Engineer: The target is cysteine dioxygenase from Actinoallomurus: MTTATISSTTPRLGEIARSLADRSEEWLHRVRLSADGRWYERLHHDDDHEVWLISWLPGQSTGFHDHGESEGAFTVVLGSLEERAPGRTRTVDSGDSWAFGRDYVHDVRNVTDAPAVSVHVYSPPLSTMRRFEETPDGLVEVAVEQTEDW

The starting binder is a nanobody: QVQLQESGGGLVQAGGSLRLSCTTSGFTSDIFLVSWFRQAPGEEREFVGAIHLAFGKTDYADSVKGRFTISRDNAKNTFYLQMNSLKTEDTAVYYCAAVKILRGSGSRDYDYWGQGTQVTVSS

Numbering is sequential along each chain, with no antibody scheme. Where does the binder sit?

Analyst: CDR1 and CDR3 meet the target's V31 to D36 loop. CDR2 and nearby framework residues cover the target's helical S24, E25, L28 and H29, and CDR2 also reaches its hydrophobic L78 and P115. All structures and outcomes here are computed, with no experimental confirmation.

Engineer: Would the candidate with F32Y, L33A and D111E hurt the binder's grip?

Analyst: Yes, predicted binding is far weaker. In the starting CDR1, F32 rests against target V31, R32 and L33, and binder L33 against target H29. D111 in CDR3 has no stable partner. The candidate cannot be placed reliably, so the cause is unclear, and the starting design stays.

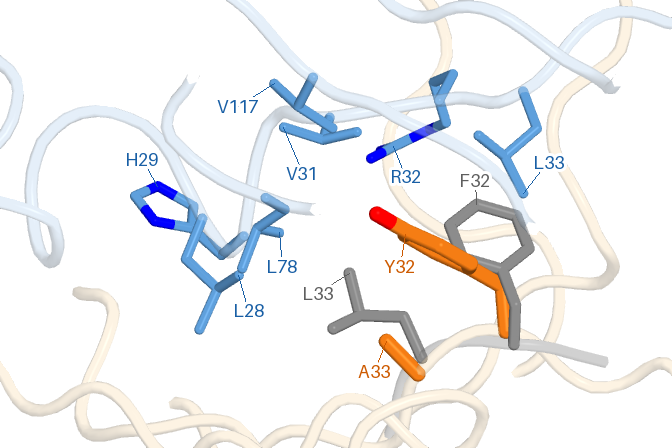
F32Y and L33A overlaid on the earlier pose, with old side chains gray, new ones orange, and target residues including H29, V31 and R32 blue. These views use one predicted model apiece and draw its polar contacts as dashes; a bond that most other predictions lack is treated as absent in the text.

Engineer: Any binding penalty from L33V and G104F?

Analyst: Yes, a large predicted penalty. G104 in CDR3 had a backbone hydrogen bond to target D36. Phenylalanine may restrict that backbone, but there is no dependable pose, and L33V could also contribute.

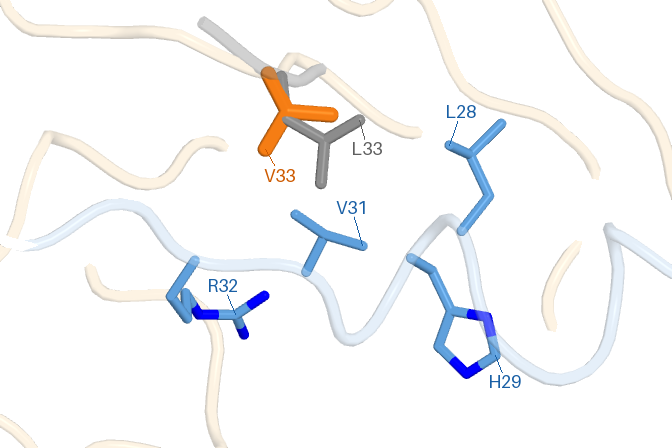
L33V beside target L28, H29, V31 and R32.

Engineer: Do F32Y, V99W and I101V together favour or disfavour binding?

Analyst: They favour predicted binding, making this the best design so far. Tyrosine keeps an aromatic ring against target R32 and L33 and adds hydrogen bonds to the backbone of target V31 and L33. In CDR3, W99 retains contact with target R32 and bonds to the target's H29 backbone, while the shorter V101 loses target L57. Binder R108 also loses its bonds to target R32 and E41. The new hydrogen bonds may outweigh those losses, though no substitution is isolated.

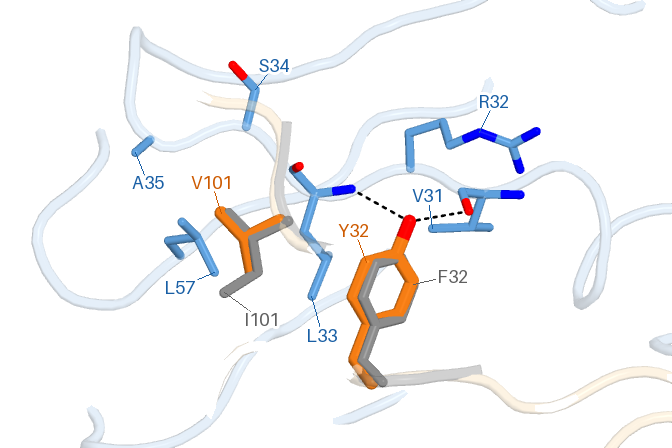
I101V and F32Y along target V31 to A35 and L57.

Engineer: With Y32N and R103Y, does it bind more tightly or more loosely than that design?

Analyst: Far more loosely, by prediction, with no reliable pose. Asparagine is polar but lacks the reach and ring that Y32 brings to the target loop, which may be the trouble. Replacing binder R103, which lay against target A35, could matter too.

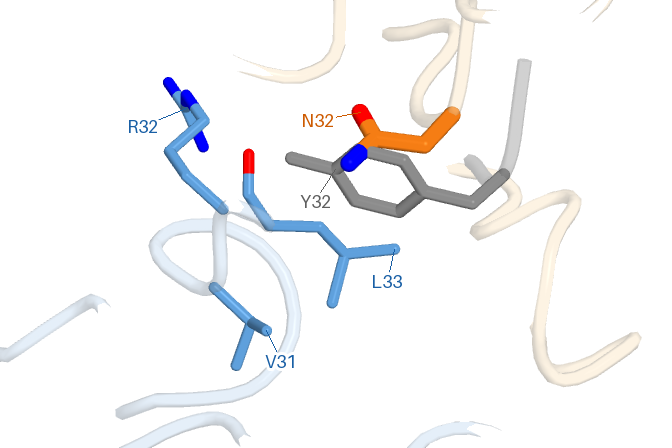
Y32N beside target V31, R32 and L33.

Engineer: So if I introduce F55M, V101F and S105N, does binding go down?

Analyst: Yes, modelled binding drops sharply. F55 in CDR2 covered target L78, G79 and P115. In CDR3, V101 lay along target L33 to A35, and S105 grazed target D36. Flexible methionine may cover the hydrophobic patch less well than a ring, but no trustworthy pose confirms that.

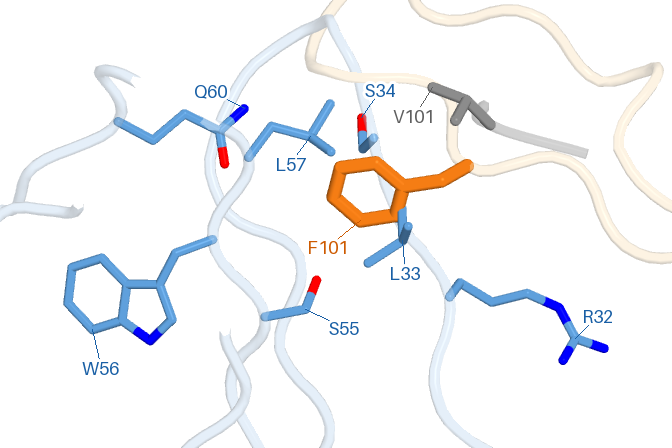
V101F overlaid on the earlier pose, near target L33, S34 and L57.

Engineer: Would L33T and W99A disrupt binding?

Analyst: Yes, severe disruption is predicted. Binder L33 touched target L28, and W99 bonded to the target's H29 backbone, which alanine's side chain cannot do. Both positions shrink at once and the placement becomes uncertain, so neither can be blamed alone.

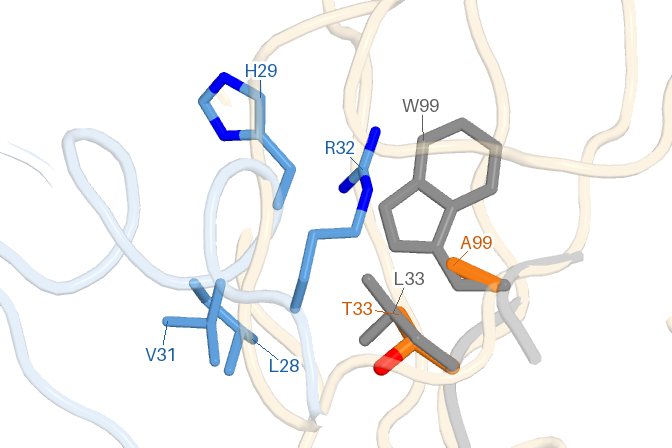
W99A and L33T overlaid on the earlier pose, near target L28, H29 and R32.

Engineer: Would V101G, L102Q and G104P loosen the binder's grip?

Analyst: Yes, they are expected to weaken it greatly. This CDR3 stretch follows the target loop, with backbone hydrogen bonds from L102 to target L33 and A35, and from G104 to target D36. Glycine adds flexibility, while proline constrains the backbone and removes its amide hydrogen. Either might upset the pairing, though no clear pose emerges.

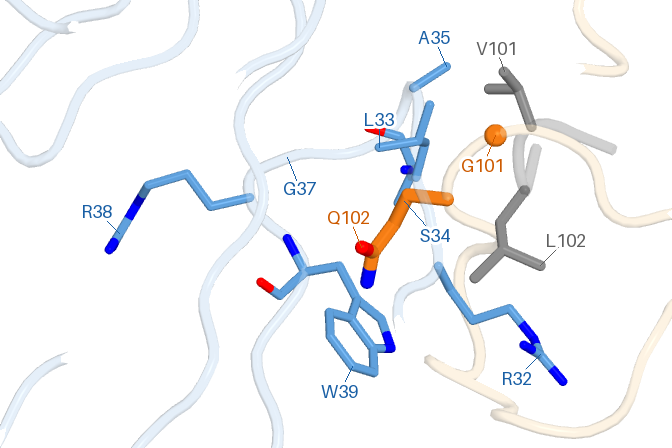
L102Q and V101G overlaid on the earlier pose, along target R32 to A35.

Engineer: Any binding penalty from W99A and K100V?

Analyst: None; it's a predicted bonus, and this becomes the best design so far. A99 gives up the bond to target H29 but still touches target R32. K100 had no stable partner, and valine only brushes target L33. Binder Y110 now settles against target R32, S34 and W39, while binder V101 and R103 lose contact with target S34 and A35 respectively. CDR3 may be repacking, and tryptophan is evidently dispensable in this combination.

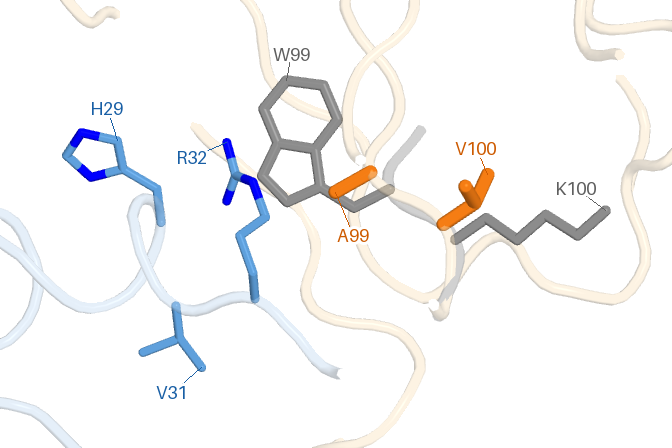
W99A and K100V near target H29, V31 and R32.

Engineer: Comment on whether Y32V with D59Y favours or disfavours binding.

Analyst: The pair strongly disfavours predicted binding. V32 keeps contact with target L33 but loses target R32 and both hydrogen bonds. In CDR2, position 59 trades target S24 and E25 for L28. Other contacts shift too, with binder Y110 leaving target R32 and S34. Losing the tyrosine at 32 is a plausible cause, though D59Y may share the blame.

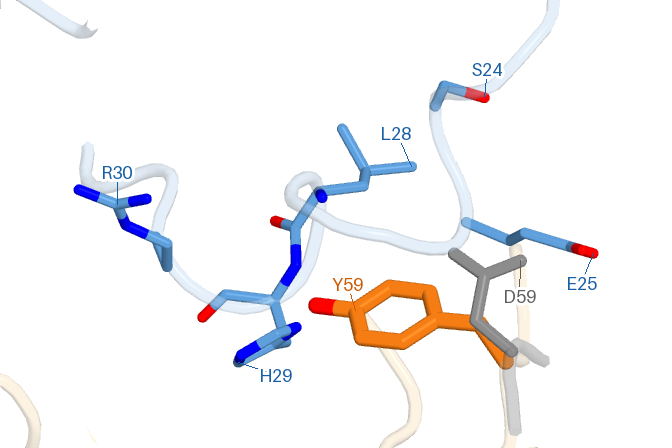
D59Y beside target S24, E25 and L28.

Engineer: Does a candidate with A54F, V101W and D111E bind more tightly or more loosely?

Analyst: Much more loosely in the prediction. F54 in CDR2 gains packing against target L33 and P115, W101 reaches target A35 and L57, and E111 keeps the salt bridge that D111 now makes with target R32. However, binder L102 loses both backbone hydrogen bonds, and Y32 loses its bond to target V31. The added bulk may push the paired backbones apart.

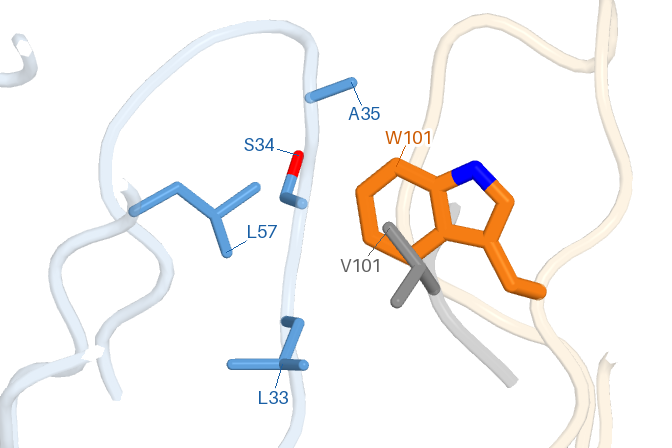
V101W beside target L33, S34, A35 and L57.

Engineer: If I introduce L33T, K57L and D109G, does binding go down?

Analyst: No, computed binding goes up, and all three carry forward into the best design so far. Binder L57 in CDR2 meets target L78 as lysine did, and an uncharged, hydrophobic side chain may suit that leucine better. Binder T33 loses the contact with target H29, position 109 has no stable partner before or after, and binder Y110 loses its packing. The contacts alone don't explain the gain.

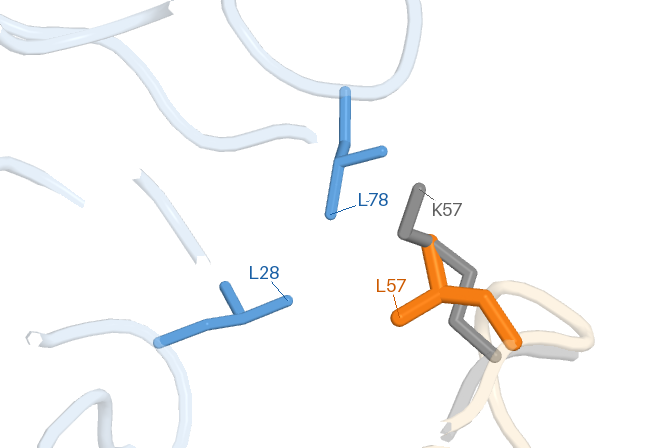
K57L beside target L28 and L78.

Engineer: Would A50Y, L102R and R103Y disrupt binding?

Analyst: Yes, predicted binding is badly disrupted, leaving no credible pose. A50 in CDR2 grazed target H29, and binder R103 skimmed target A35 and D36. Tyrosine may not fit at 50, or the CDR3 substitutions may disturb the backbone pairing at 102.

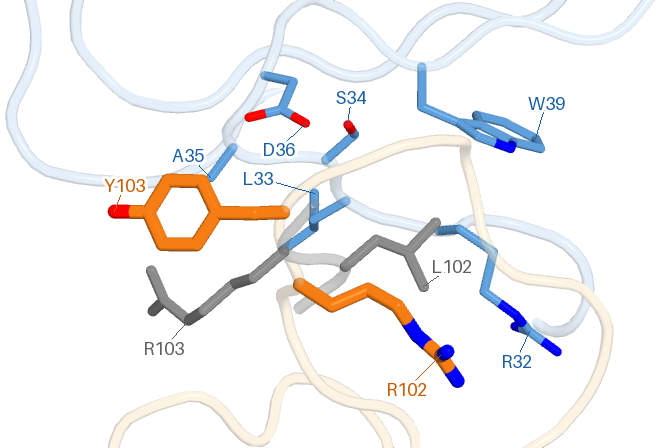
L102R and R103Y near target R32 to D36 and W39.

Engineer: Would F55V, L102H and R103W hurt the binder's grip?

Analyst: Yes, the modelled grip is far weaker. Binder F55 spanned target L78, P115 and V117, a patch valine may be too short to cover. The CDR3 segment paired with the target loop changes too, and without a reliable pose the causes stay unresolved.

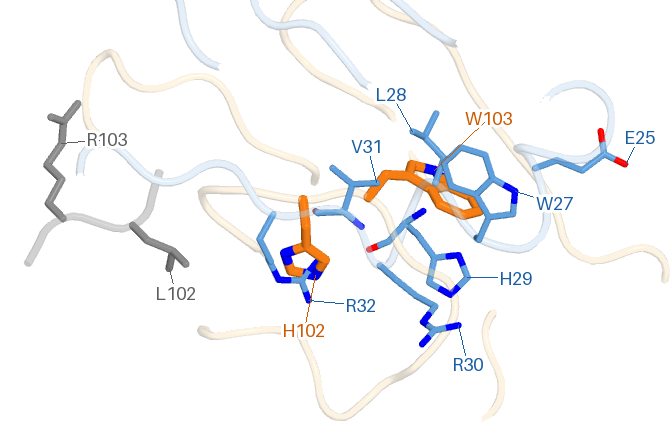
L102H and R103W overlaid on the earlier pose, with target L28 to R32.

Engineer: Any binding penalty from Y32T, A99Q and G109W?

Analyst: Yes, a heavy one is predicted. T32 still touches target L33 but loses the bond to its backbone and the packing against target R32. Q99 gains a bond to the target's H29 backbone, and W109 finds no stable partner. This again suggests that binder Y32 matters, without isolating it.

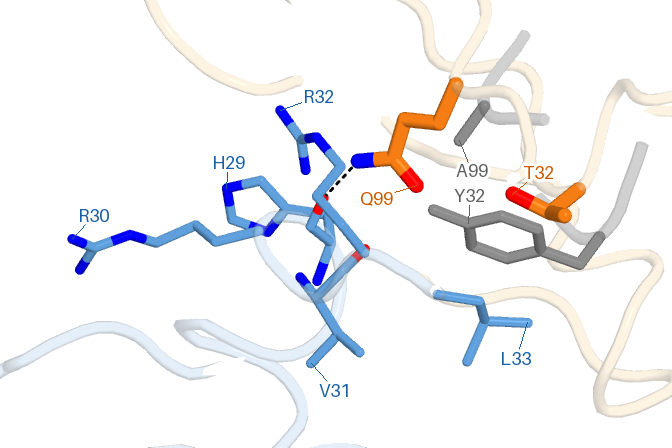
A99Q and Y32T along target H29 to L33.

Engineer: Do G109D and D111S favour or disfavour binding?

Analyst: They strongly disfavour predicted binding, and the placement becomes uncertain. Binder G109 had no lasting contact, whereas D111 formed a salt bridge with target R32 that neutral serine cannot make. That loss is a likely cause, though restoring aspartate at 109 may also cost something.

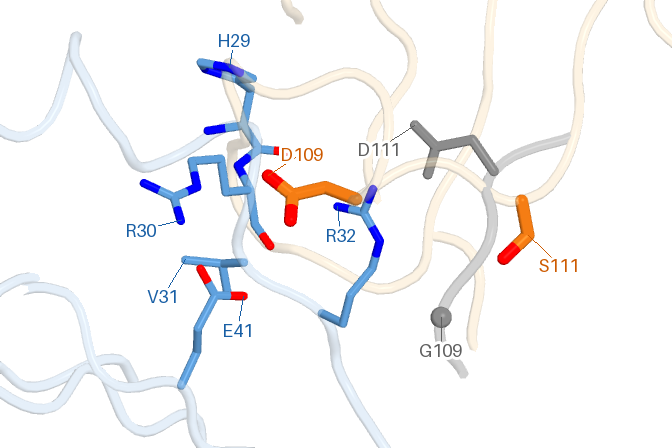
D111S and G109D overlaid on the earlier pose, with target R32 and E41.

Engineer: Which design is best overall?

Analyst: The one carrying F32Y, L33T, K57L, V99A, K100V, I101V and D109G, predicted to bind far better than the start and with a confidently modelled interface: QVQLQESGGGLVQAGGSLRLSCTTSGFTSDIYTVSWFRQAPGEEREFVGAIHLAFGLTDYADSVKGRFTISRDNAKNTFYLQMNSLKTEDTAVYYCAAAVVLRGSGSRGYDYWGQGTQVTVSS

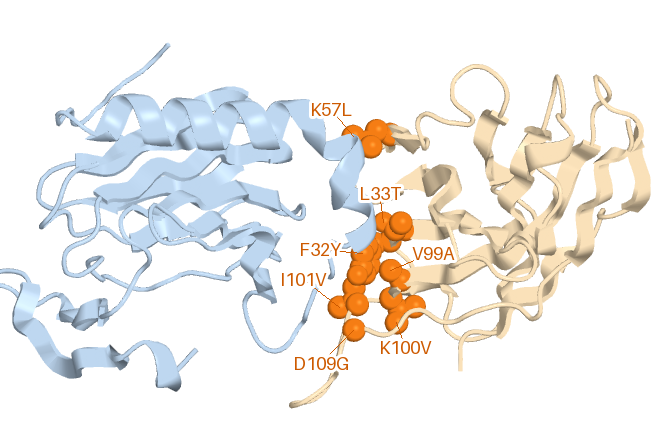
The final complex, with the target pale blue, the binder pale orange and the substituted side chains as orange spheres.

Engineer: What does this target want from a binder?

Analyst: The predictions favour a close fit to the target's V31 to D36 loop, especially its backbone. On the binder, that means tyrosine at 32 for packing and hydrogen bonding, L102 and G104 preserved for their backbone bonds, and an acidic residue at 111 facing target R32. Alanine at 99 and valines at 100 and 101 suffice.

Elsewhere, they favour an aromatic ring at binder 55 and leucine at 57 against the hydrophobic patch around target L78. Binder F47 and H52 cover target H29, and binder K65 pairs with target E25, though those positions are untested.

They disfavour small replacements for binder Y32, added bulk at 54 and 101, and remodelling 102 to 104, where extra packing nearby does not appear to repay lost backbone bonds. Every candidate combines substitutions, so each single-position preference remains an inference.